# Tuning a minibinder against Metallosphaera PurS

The target is the phosphoribosylformylglycinamidine synthase subunit PurS from Metallosphaera.

Target sequence: MYRVELIVINKDGVRDPEGETLKRYVLDPEVPNRISSARVGKFIELLVDASSKEEAERLVAKLAEEKRLYNPIVHKIRVRAERLEDGSS

Starting minibinder: GMEEVIEEFIELLKERVSEKKDIYGLSDEDVKRTVEVYYEGFRDIYEKYKDKEDAESRKKFLASIEAVLLVNGEFLSAEEILRVLRKFQ

The structures here are computer models, so every effect on binding should be read as a prediction and not a measurement.

## Helix 2 and the contacts on either side

The first variant changes the binder by Y24->E/L70->T, and the result is a large predicted loss. In the starting design, Y24 on helix 1 rests against the target's V14 and P17 while its backbone hydrogen-bonds to that of target R15. Binder L70, on helix 3, makes a backbone hydrogen bond to target K42. The variant cannot be placed on the target with confidence, so its contacts are unknown. Glutamate is plausibly a poor partner for nonpolar valine and proline, but either change could be responsible. The starting sequence remains the working design.

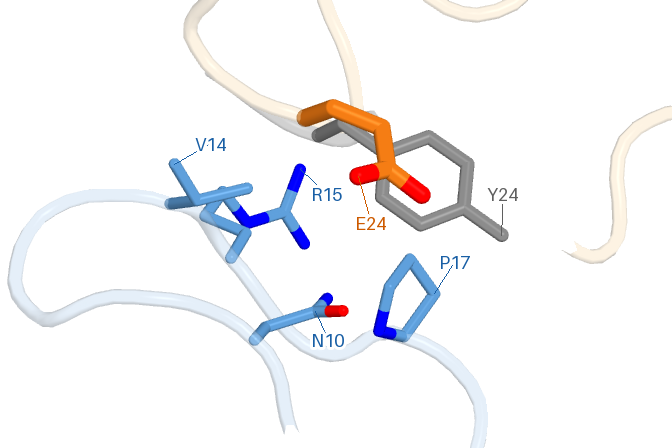
Y24->E beside target V14, R15 and P17, with the old side chain in gray, the new one in orange and target residues in blue. Throughout, dashed lines are the polar contacts of just the one model drawn; the description keeps to bonds found in a majority of the models.

With V37->F/G41->Y, both on helix 2, predicted affinity is essentially unchanged. V37 lies against target N71 and I73, whereas phenylalanine touches target R68, N71 and P72 and adds a backbone hydrogen bond to R68. Tyrosine reaches target K67 and R68 from a spot where glycine hardly makes contact. Binder T34, however, loses its backbone hydrogen bond to target N71. The added bulk seems to trade old contacts for new ones, and neither change is kept.

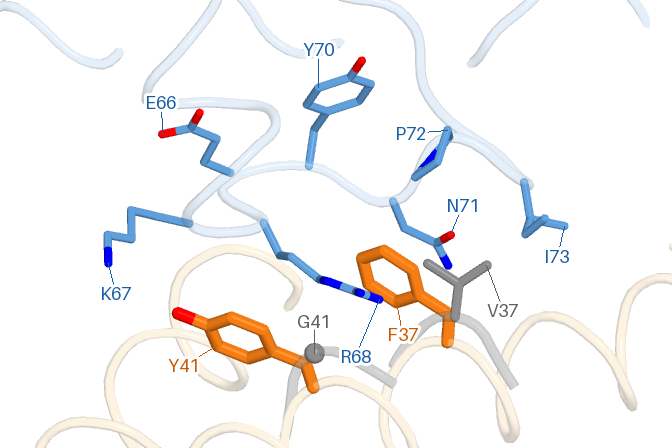
V37->F/G41->Y near target K67, R68, N71, P72 and I73.

V37->P/E40->S also leaves predicted affinity about where it was. Proline keeps the contacts with target N71 and I73, adds P72 and makes a backbone hydrogen bond to R68. Serine hydrogen-bonds to target R68, which binder E40 only grazes in this model, and binder T34 now meets target V74. Proline often strains a helix, which may offset these additions. The working design stays the same.

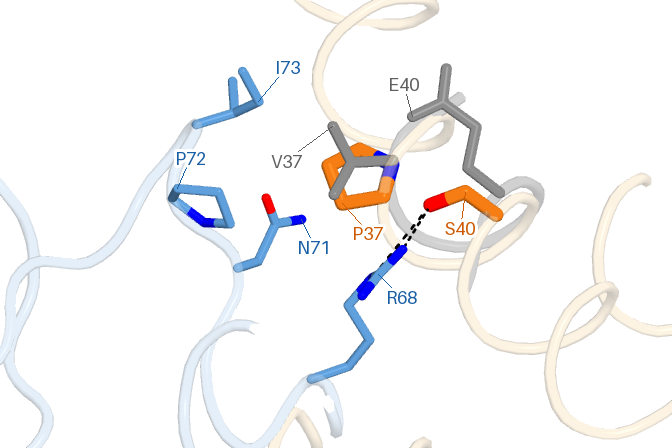
V37->P/E40->S with target R68, N71, P72 and I73.

I23->D/T34->A brings a predicted gain. On helix 2, alanine preserves the backbone hydrogen bond to target N71 and now sits against target I73. On helix 1, aspartate gives up isoleucine's contact with target P17 and the backbone hydrogen bond to R15, while binder L26 slips off target V74. Since the other contacts thin out, a reasonable inference is that small, helix-friendly alanine fits the target's loop better than branched threonine, although neither change is tested alone. Both enter the working design.

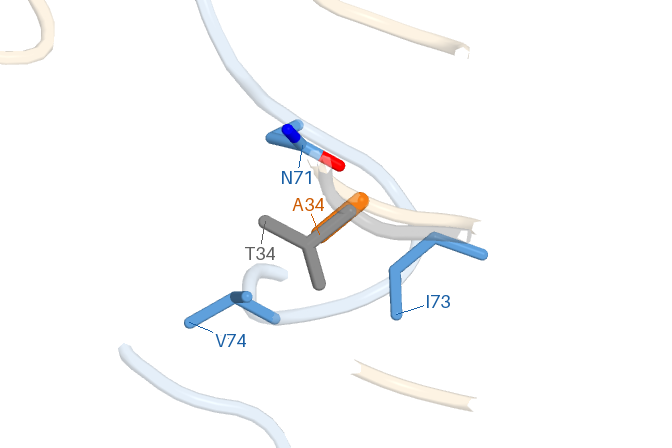
T34->A next to target N71, I73 and V74.

Predicted affinity is lower for V37->E/V71->E. Binder E37 forms a salt bridge with target R68 and touches P72, in place of valine's contact with target N71. On helix 3, binder V71 leans on target L69, but glutamate only skims that residue and the nearby target K42 and I44. Putting a charge beside leucine and isoleucine may cost more than the salt bridge returns. Both valines stay.

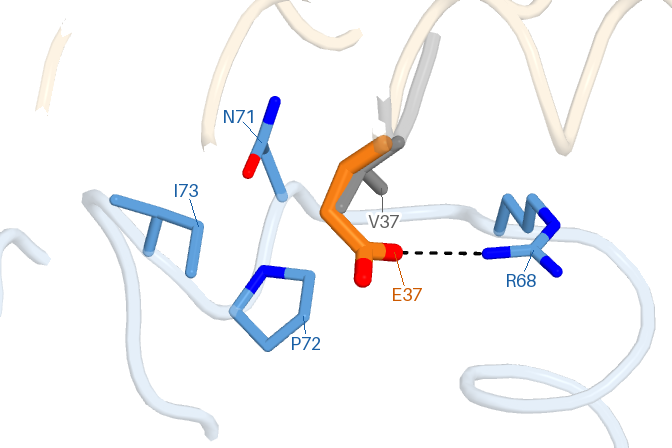
V37->E among target R68, N71, P72 and I73.

L26->K/A34->E produces a large predicted loss. Binder L26, in the loop after helix 1, normally covers target V14, and A34 tucks against target I73. The variant has no reliable modeled position on the target. Each change puts a long, charged side chain at a nonpolar contact, which is a likely difficulty, and the pair is dropped.

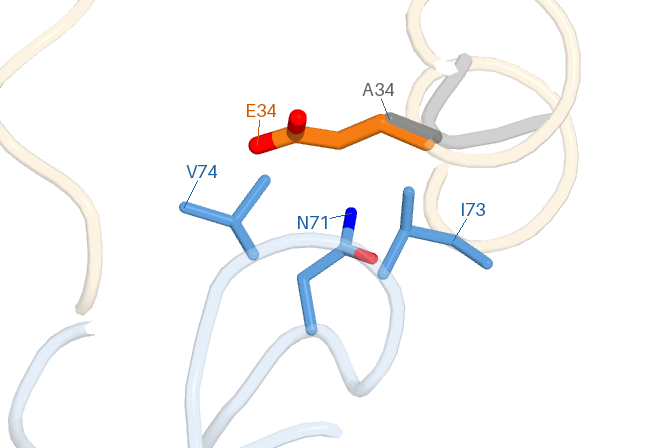
A34->E near target N71, I73 and V74, with the variant overlaid on the earlier design's pose.

## Around binder positions 24 and 34

For D23->Y/Y24->L, predicted affinity holds roughly steady. Tyrosine at 23 regains the backbone hydrogen bond to target R15 and the contact with P17 that aspartate largely lacks. Leucine at 24 keeps its own backbone bond to R15 and still touches P17, but no longer reaches target V14. Binder F75 also leaves target V74. Position 24 can evidently do without a ring in this setting, perhaps because its new neighbor compensates. The working design retains D23 and Y24.

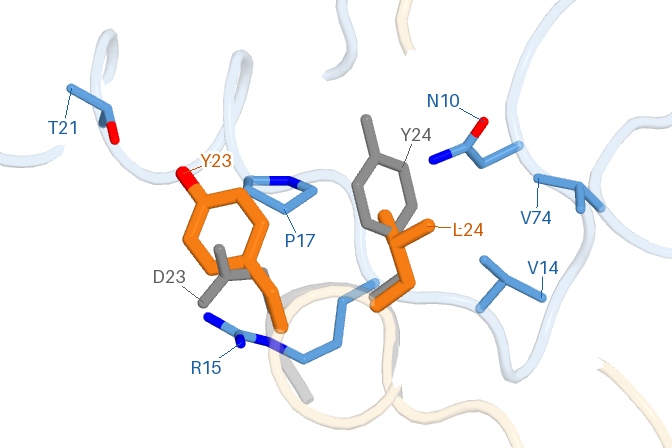
D23->Y/Y24->L alongside target V14, R15 and P17.

Y24->V/N72->Q gives a predicted loss. Valine has the same target partners as tyrosine: V14, P17 and the backbone of R15. Binder N72, on helix 3, hydrogen-bonds to the backbone of target R68, and glutamine keeps that bond while also touching target L69 and Y70. Binder D23 even picks up a backbone bond to target R15. These contacts do not explain the loss, though valine may cover its partners less fully than tyrosine does. Neither change is carried forward.

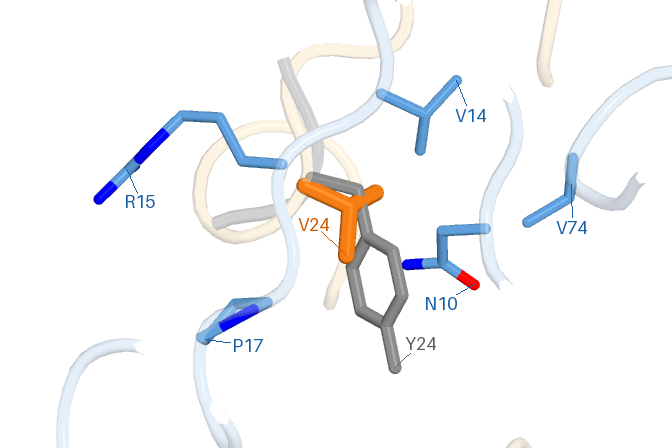
Y24->V with target V14, R15 and P17.

Predicted affinity is much lower with A34->N/L70->W. Asparagine still touches target I73 and hydrogen-bonds to target N71, though no longer through the backbone. Tryptophan lies against target K42 and I44, where leucine only brushes K42 in the working design. Nearby, binder V71 gains contact with target Y70 and binder N72 bonds to target N71, while binder V37 loses its hold on that asparagine. The larger side chains may force a less favorable fit despite the added contacts, and the variant is set aside.

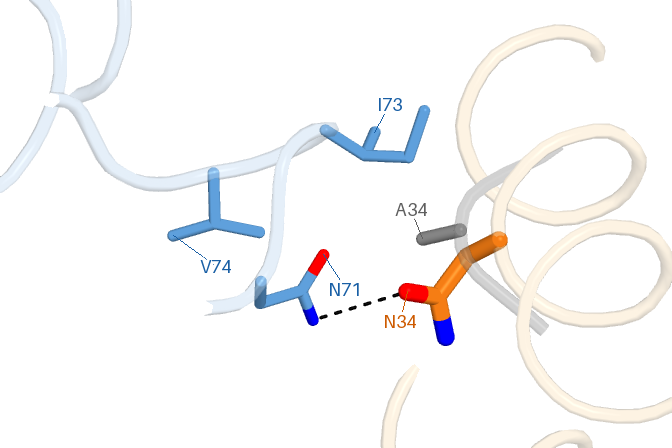
A34->N beside target N71, I73 and V74.

D30->W/A34->W, both on helix 2, leads to a large predicted loss. Binder D30 is at the fringe of target I73, and A34 lies directly against it. No trustworthy complex emerges for the variant. Tryptophans one turn apart would plausibly crowd the target's loop and hold the helix away from it, so D30 and A34 remain.

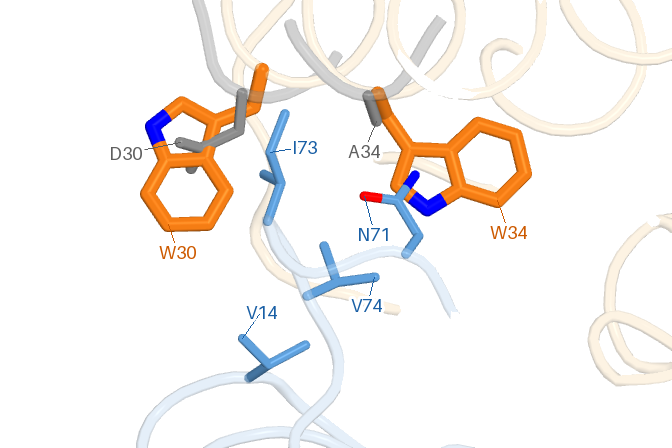
D30->W/A34->W near target V14, N71, I73 and V74.

I10->P/F42->V lowers predicted affinity. Neither binder position has a consistent contact with the target, before or after, so any explanation probably lies within the binder. Proline can disrupt helix 1, and shrinking phenylalanine to valine on helix 2 could loosen the packing that supports the binding surface. The working design keeps both original residues.

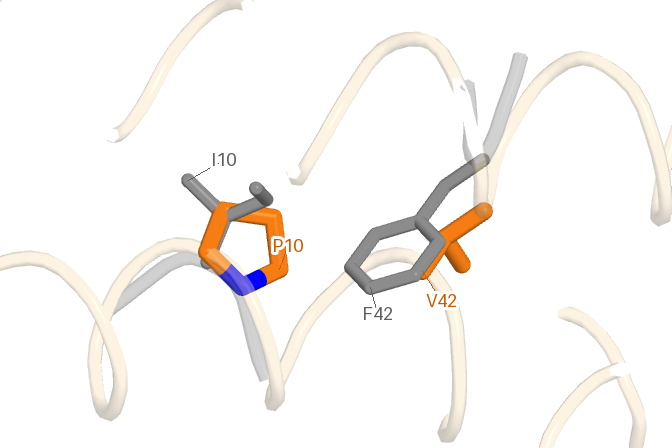
I10->P/F42->V in the binder, with no target residue close enough to draw.

A large predicted loss follows Y24->H/A34->N. The model cannot settle on a binding arrangement, leaving no new contacts to compare. Both changes place more polar groups against nonpolar target residues: V14 and P17 for binder position 24, and I73 for position 34. Asparagine at 34 also appears in an earlier large loss, but again it has a partner that could share the blame. The pair is discarded.

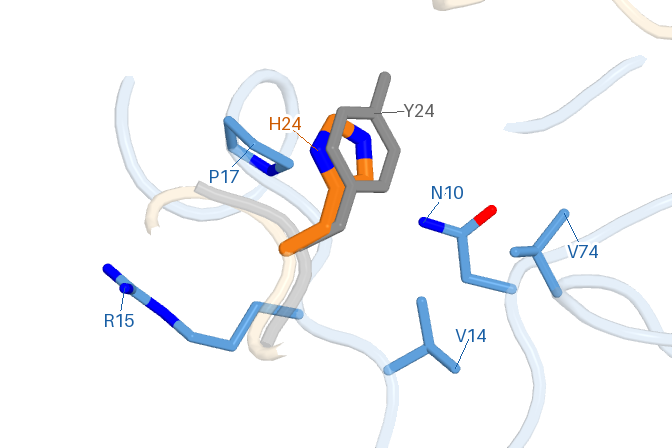
Y24->H facing target V14, R15 and P17.

With Y24->F/A34->M, predicted affinity is lower. Phenylalanine reproduces tyrosine's contacts with target V14, R15 and P17. Methionine retains the backbone bond to target N71 and extends from I73 to V74. Binder L26 gains contact with target V74 as binder F75 loses it. The contacts give no clear cause, but every larger replacement for A34 has come with a predicted loss, suggesting limited room there. Y24 and A34 stay in place.

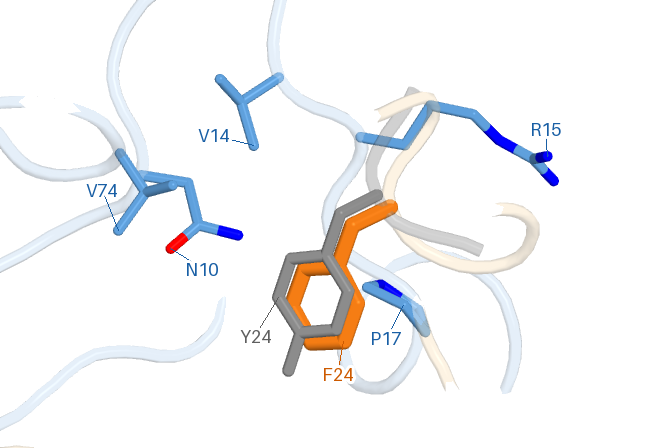
Y24->F against target V14, R15 and P17.

## Helix 3 and the region around target R68

V71->I/E74->T yields a large predicted gain. Where binder V71 reaches only target L69, isoleucine also meets K42 and I44 on the target's strand. Threonine, in the loop after helix 3, maintains glutamate's hydrogen bond to target H75 with a shorter, uncharged side chain. Binder L26 returns to target V74, and binder N72 settles against target Y70. Fuller nonpolar packing at binder position 71 is an appealing explanation and fits the earlier loss with glutamate there, but T74 may contribute too. Both changes join the working design.

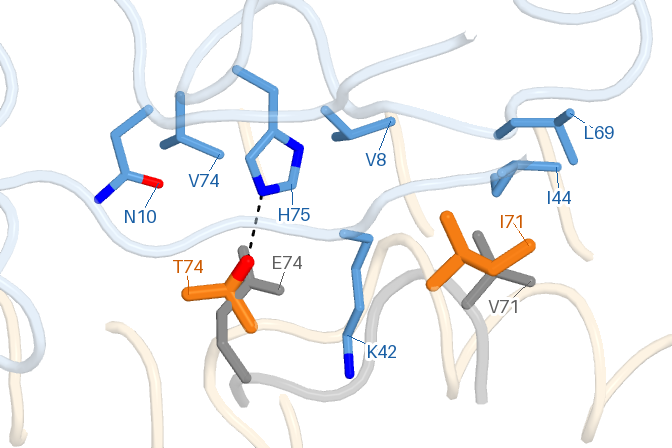
V71->I/E74->T with target K42, I44, L69 and H75.

R33->Q/N72->M leaves predicted affinity much lower. Glutamine on helix 2 touches target I73 just as arginine does. Methionine lies against target R68, Y70 and N71, but cannot supply asparagine's side-chain hydrogen bonding, and the bond to the R68 backbone disappears. Binder Y38 also loses target N71, and binder I71 loses target K42. The missing bond and disturbed packing point toward binder position 72, without ruling out a role for R33. Neither change is adopted.

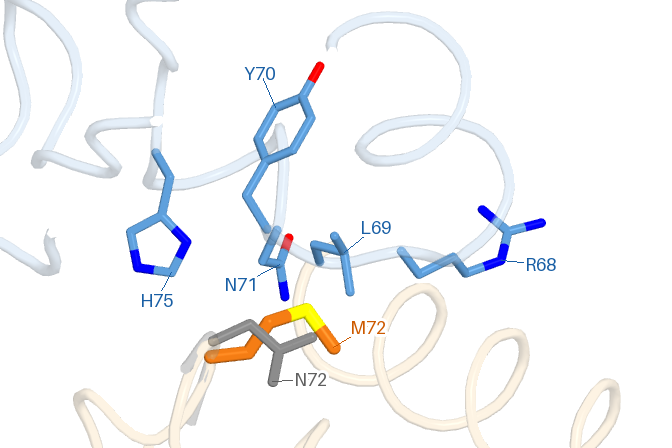
N72->M among target R68, L69, Y70 and N71.

E40->W/D44->Q makes no clear difference to predicted affinity. In the working design, both of these acidic helix 2 residues form salt bridges with target R68. Tryptophan makes no lasting target contact, and glutamine hydrogen-bonds to the backbone of target E66 instead. The salt bridges thus appear replaceable, perhaps because water competes for the charges or the new bond compensates. E40 and D44 are retained.

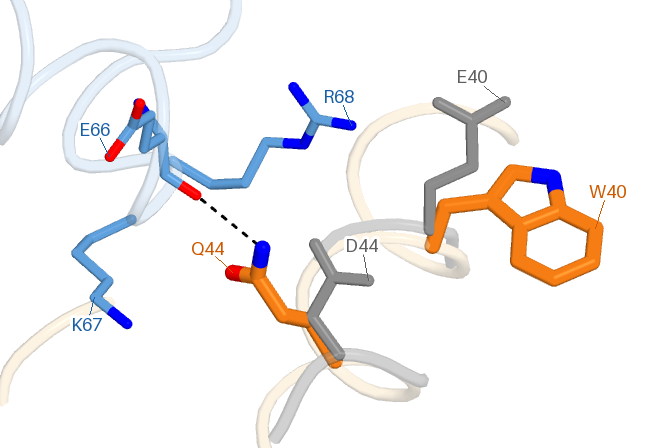
E40->W/D44->Q near target E66, K67 and R68.

The outcome of Y24->L/N72->E is a large predicted loss. Leucine here preserves tyrosine's contacts with target V14, R15 and P17, and binder D23 gains a backbone bond to R15. Glutamate touches target Y70, N71 and H75, and hydrogen-bonds to the backbone of target N71 instead of R68. The salt bridge from binder E40 to target R68 disappears, as does the contact between binder I71 and target K42. Because leucine at 24 is tolerated in an earlier variant, E72 is the likelier cause; unlike asparagine, a charged glutamate cannot donate a hydrogen bond to a backbone carbonyl. The working design is unchanged.

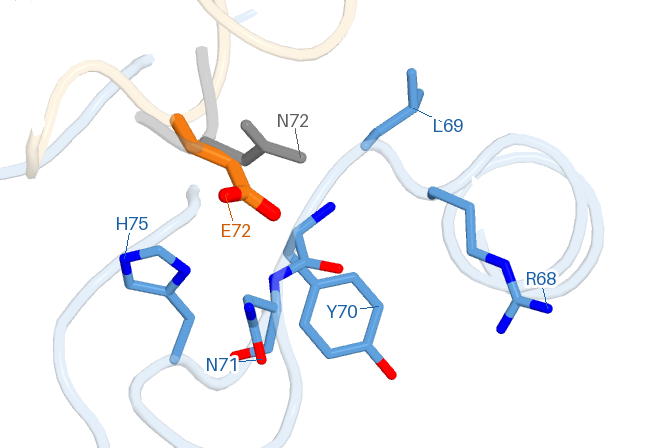
N72->E beside target R68, Y70, N71 and H75.

## Helix 1 and the target's V14 to P17 stretch

For D23->R/Y24->H, predicted affinity is far lower. Arginine, like aspartate, scarcely touches target R15 and P17, and histidine keeps tyrosine's contacts with target V14, R15 and P17. Farther away, binder N72 adds hydrogen bonds to target H75 and the backbone of target N71, while binder I71 loses target K42. The local contacts do not account for the result. Arginine may be repelled by target R15, or histidine may be too polar for this patch, which would fit its earlier showing. Neither change is kept.

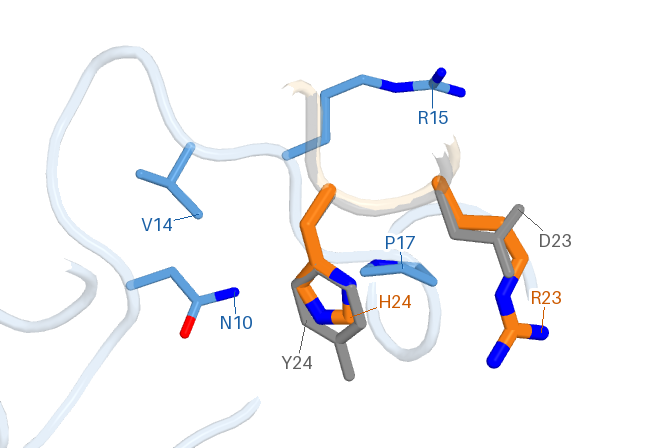
D23->R/Y24->H next to target V14, R15 and P17.

## The interface as a whole

The best design carries I23->D/T34->A/V71->I/E74->T. Its predicted affinity is much higher than that of the starting design, and its interface is modeled with confidence.

Final minibinder: GMEEVIEEFIELLKERVSEKKDDYGLSDEDVKRAVEVYYEGFRDIYEKYKDKEDAESRKKFLASIEAVLLINGTFLSAEEILRVLRKFQ

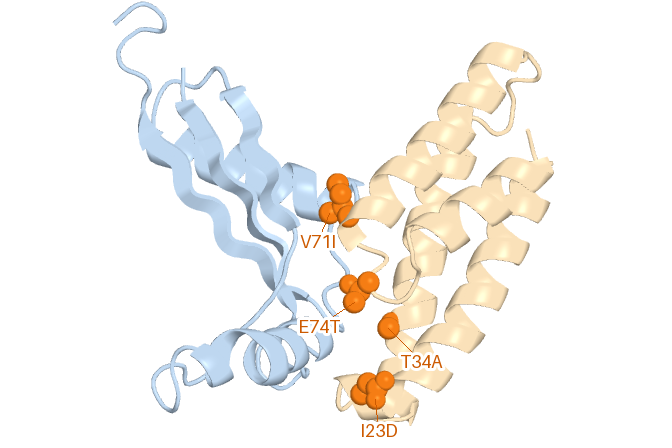
The final complex, with the target in pale blue, the binder in pale orange and the side chains that differ from the start as orange spheres.

Because the changes come in pairs, preferences at single positions are inferences. Along the target's V14 to P17 stretch, the predictions favor backbone hydrogen bonds from binder positions 22 and 24 to target R15, with nonpolar cover from binder Y24 and L26. No replacement improves on Y24: leucine is tolerated when Y23 accompanies it, while glutamate and histidine appear only in large predicted losses.

Against target N71, I73 and V74, the predictions favor a small alanine at binder position 34, supported by binder R33, V37, Y38 and F75. Bulky or charged residues at 34 are best avoided. Binder positions 37, 40, 41 and 44 accept more variety, and added bulk or extra contacts with target R68 bring no predicted gain.

At the patch formed by target K42, I44 and L69, the predictions favor isoleucine at binder position 71, flanked by L70 and N72 and accompanied by T74 bonding to target H75. Asparagine at 72 appears to have the right length and chemistry for the backbone of target R68, since even glutamine comes with a predicted loss. Overall, the models favor close nonpolar packing and well-placed backbone hydrogen bonds, and they weigh against charges on the nonpolar patches or changes likely to weaken the binder's own fold.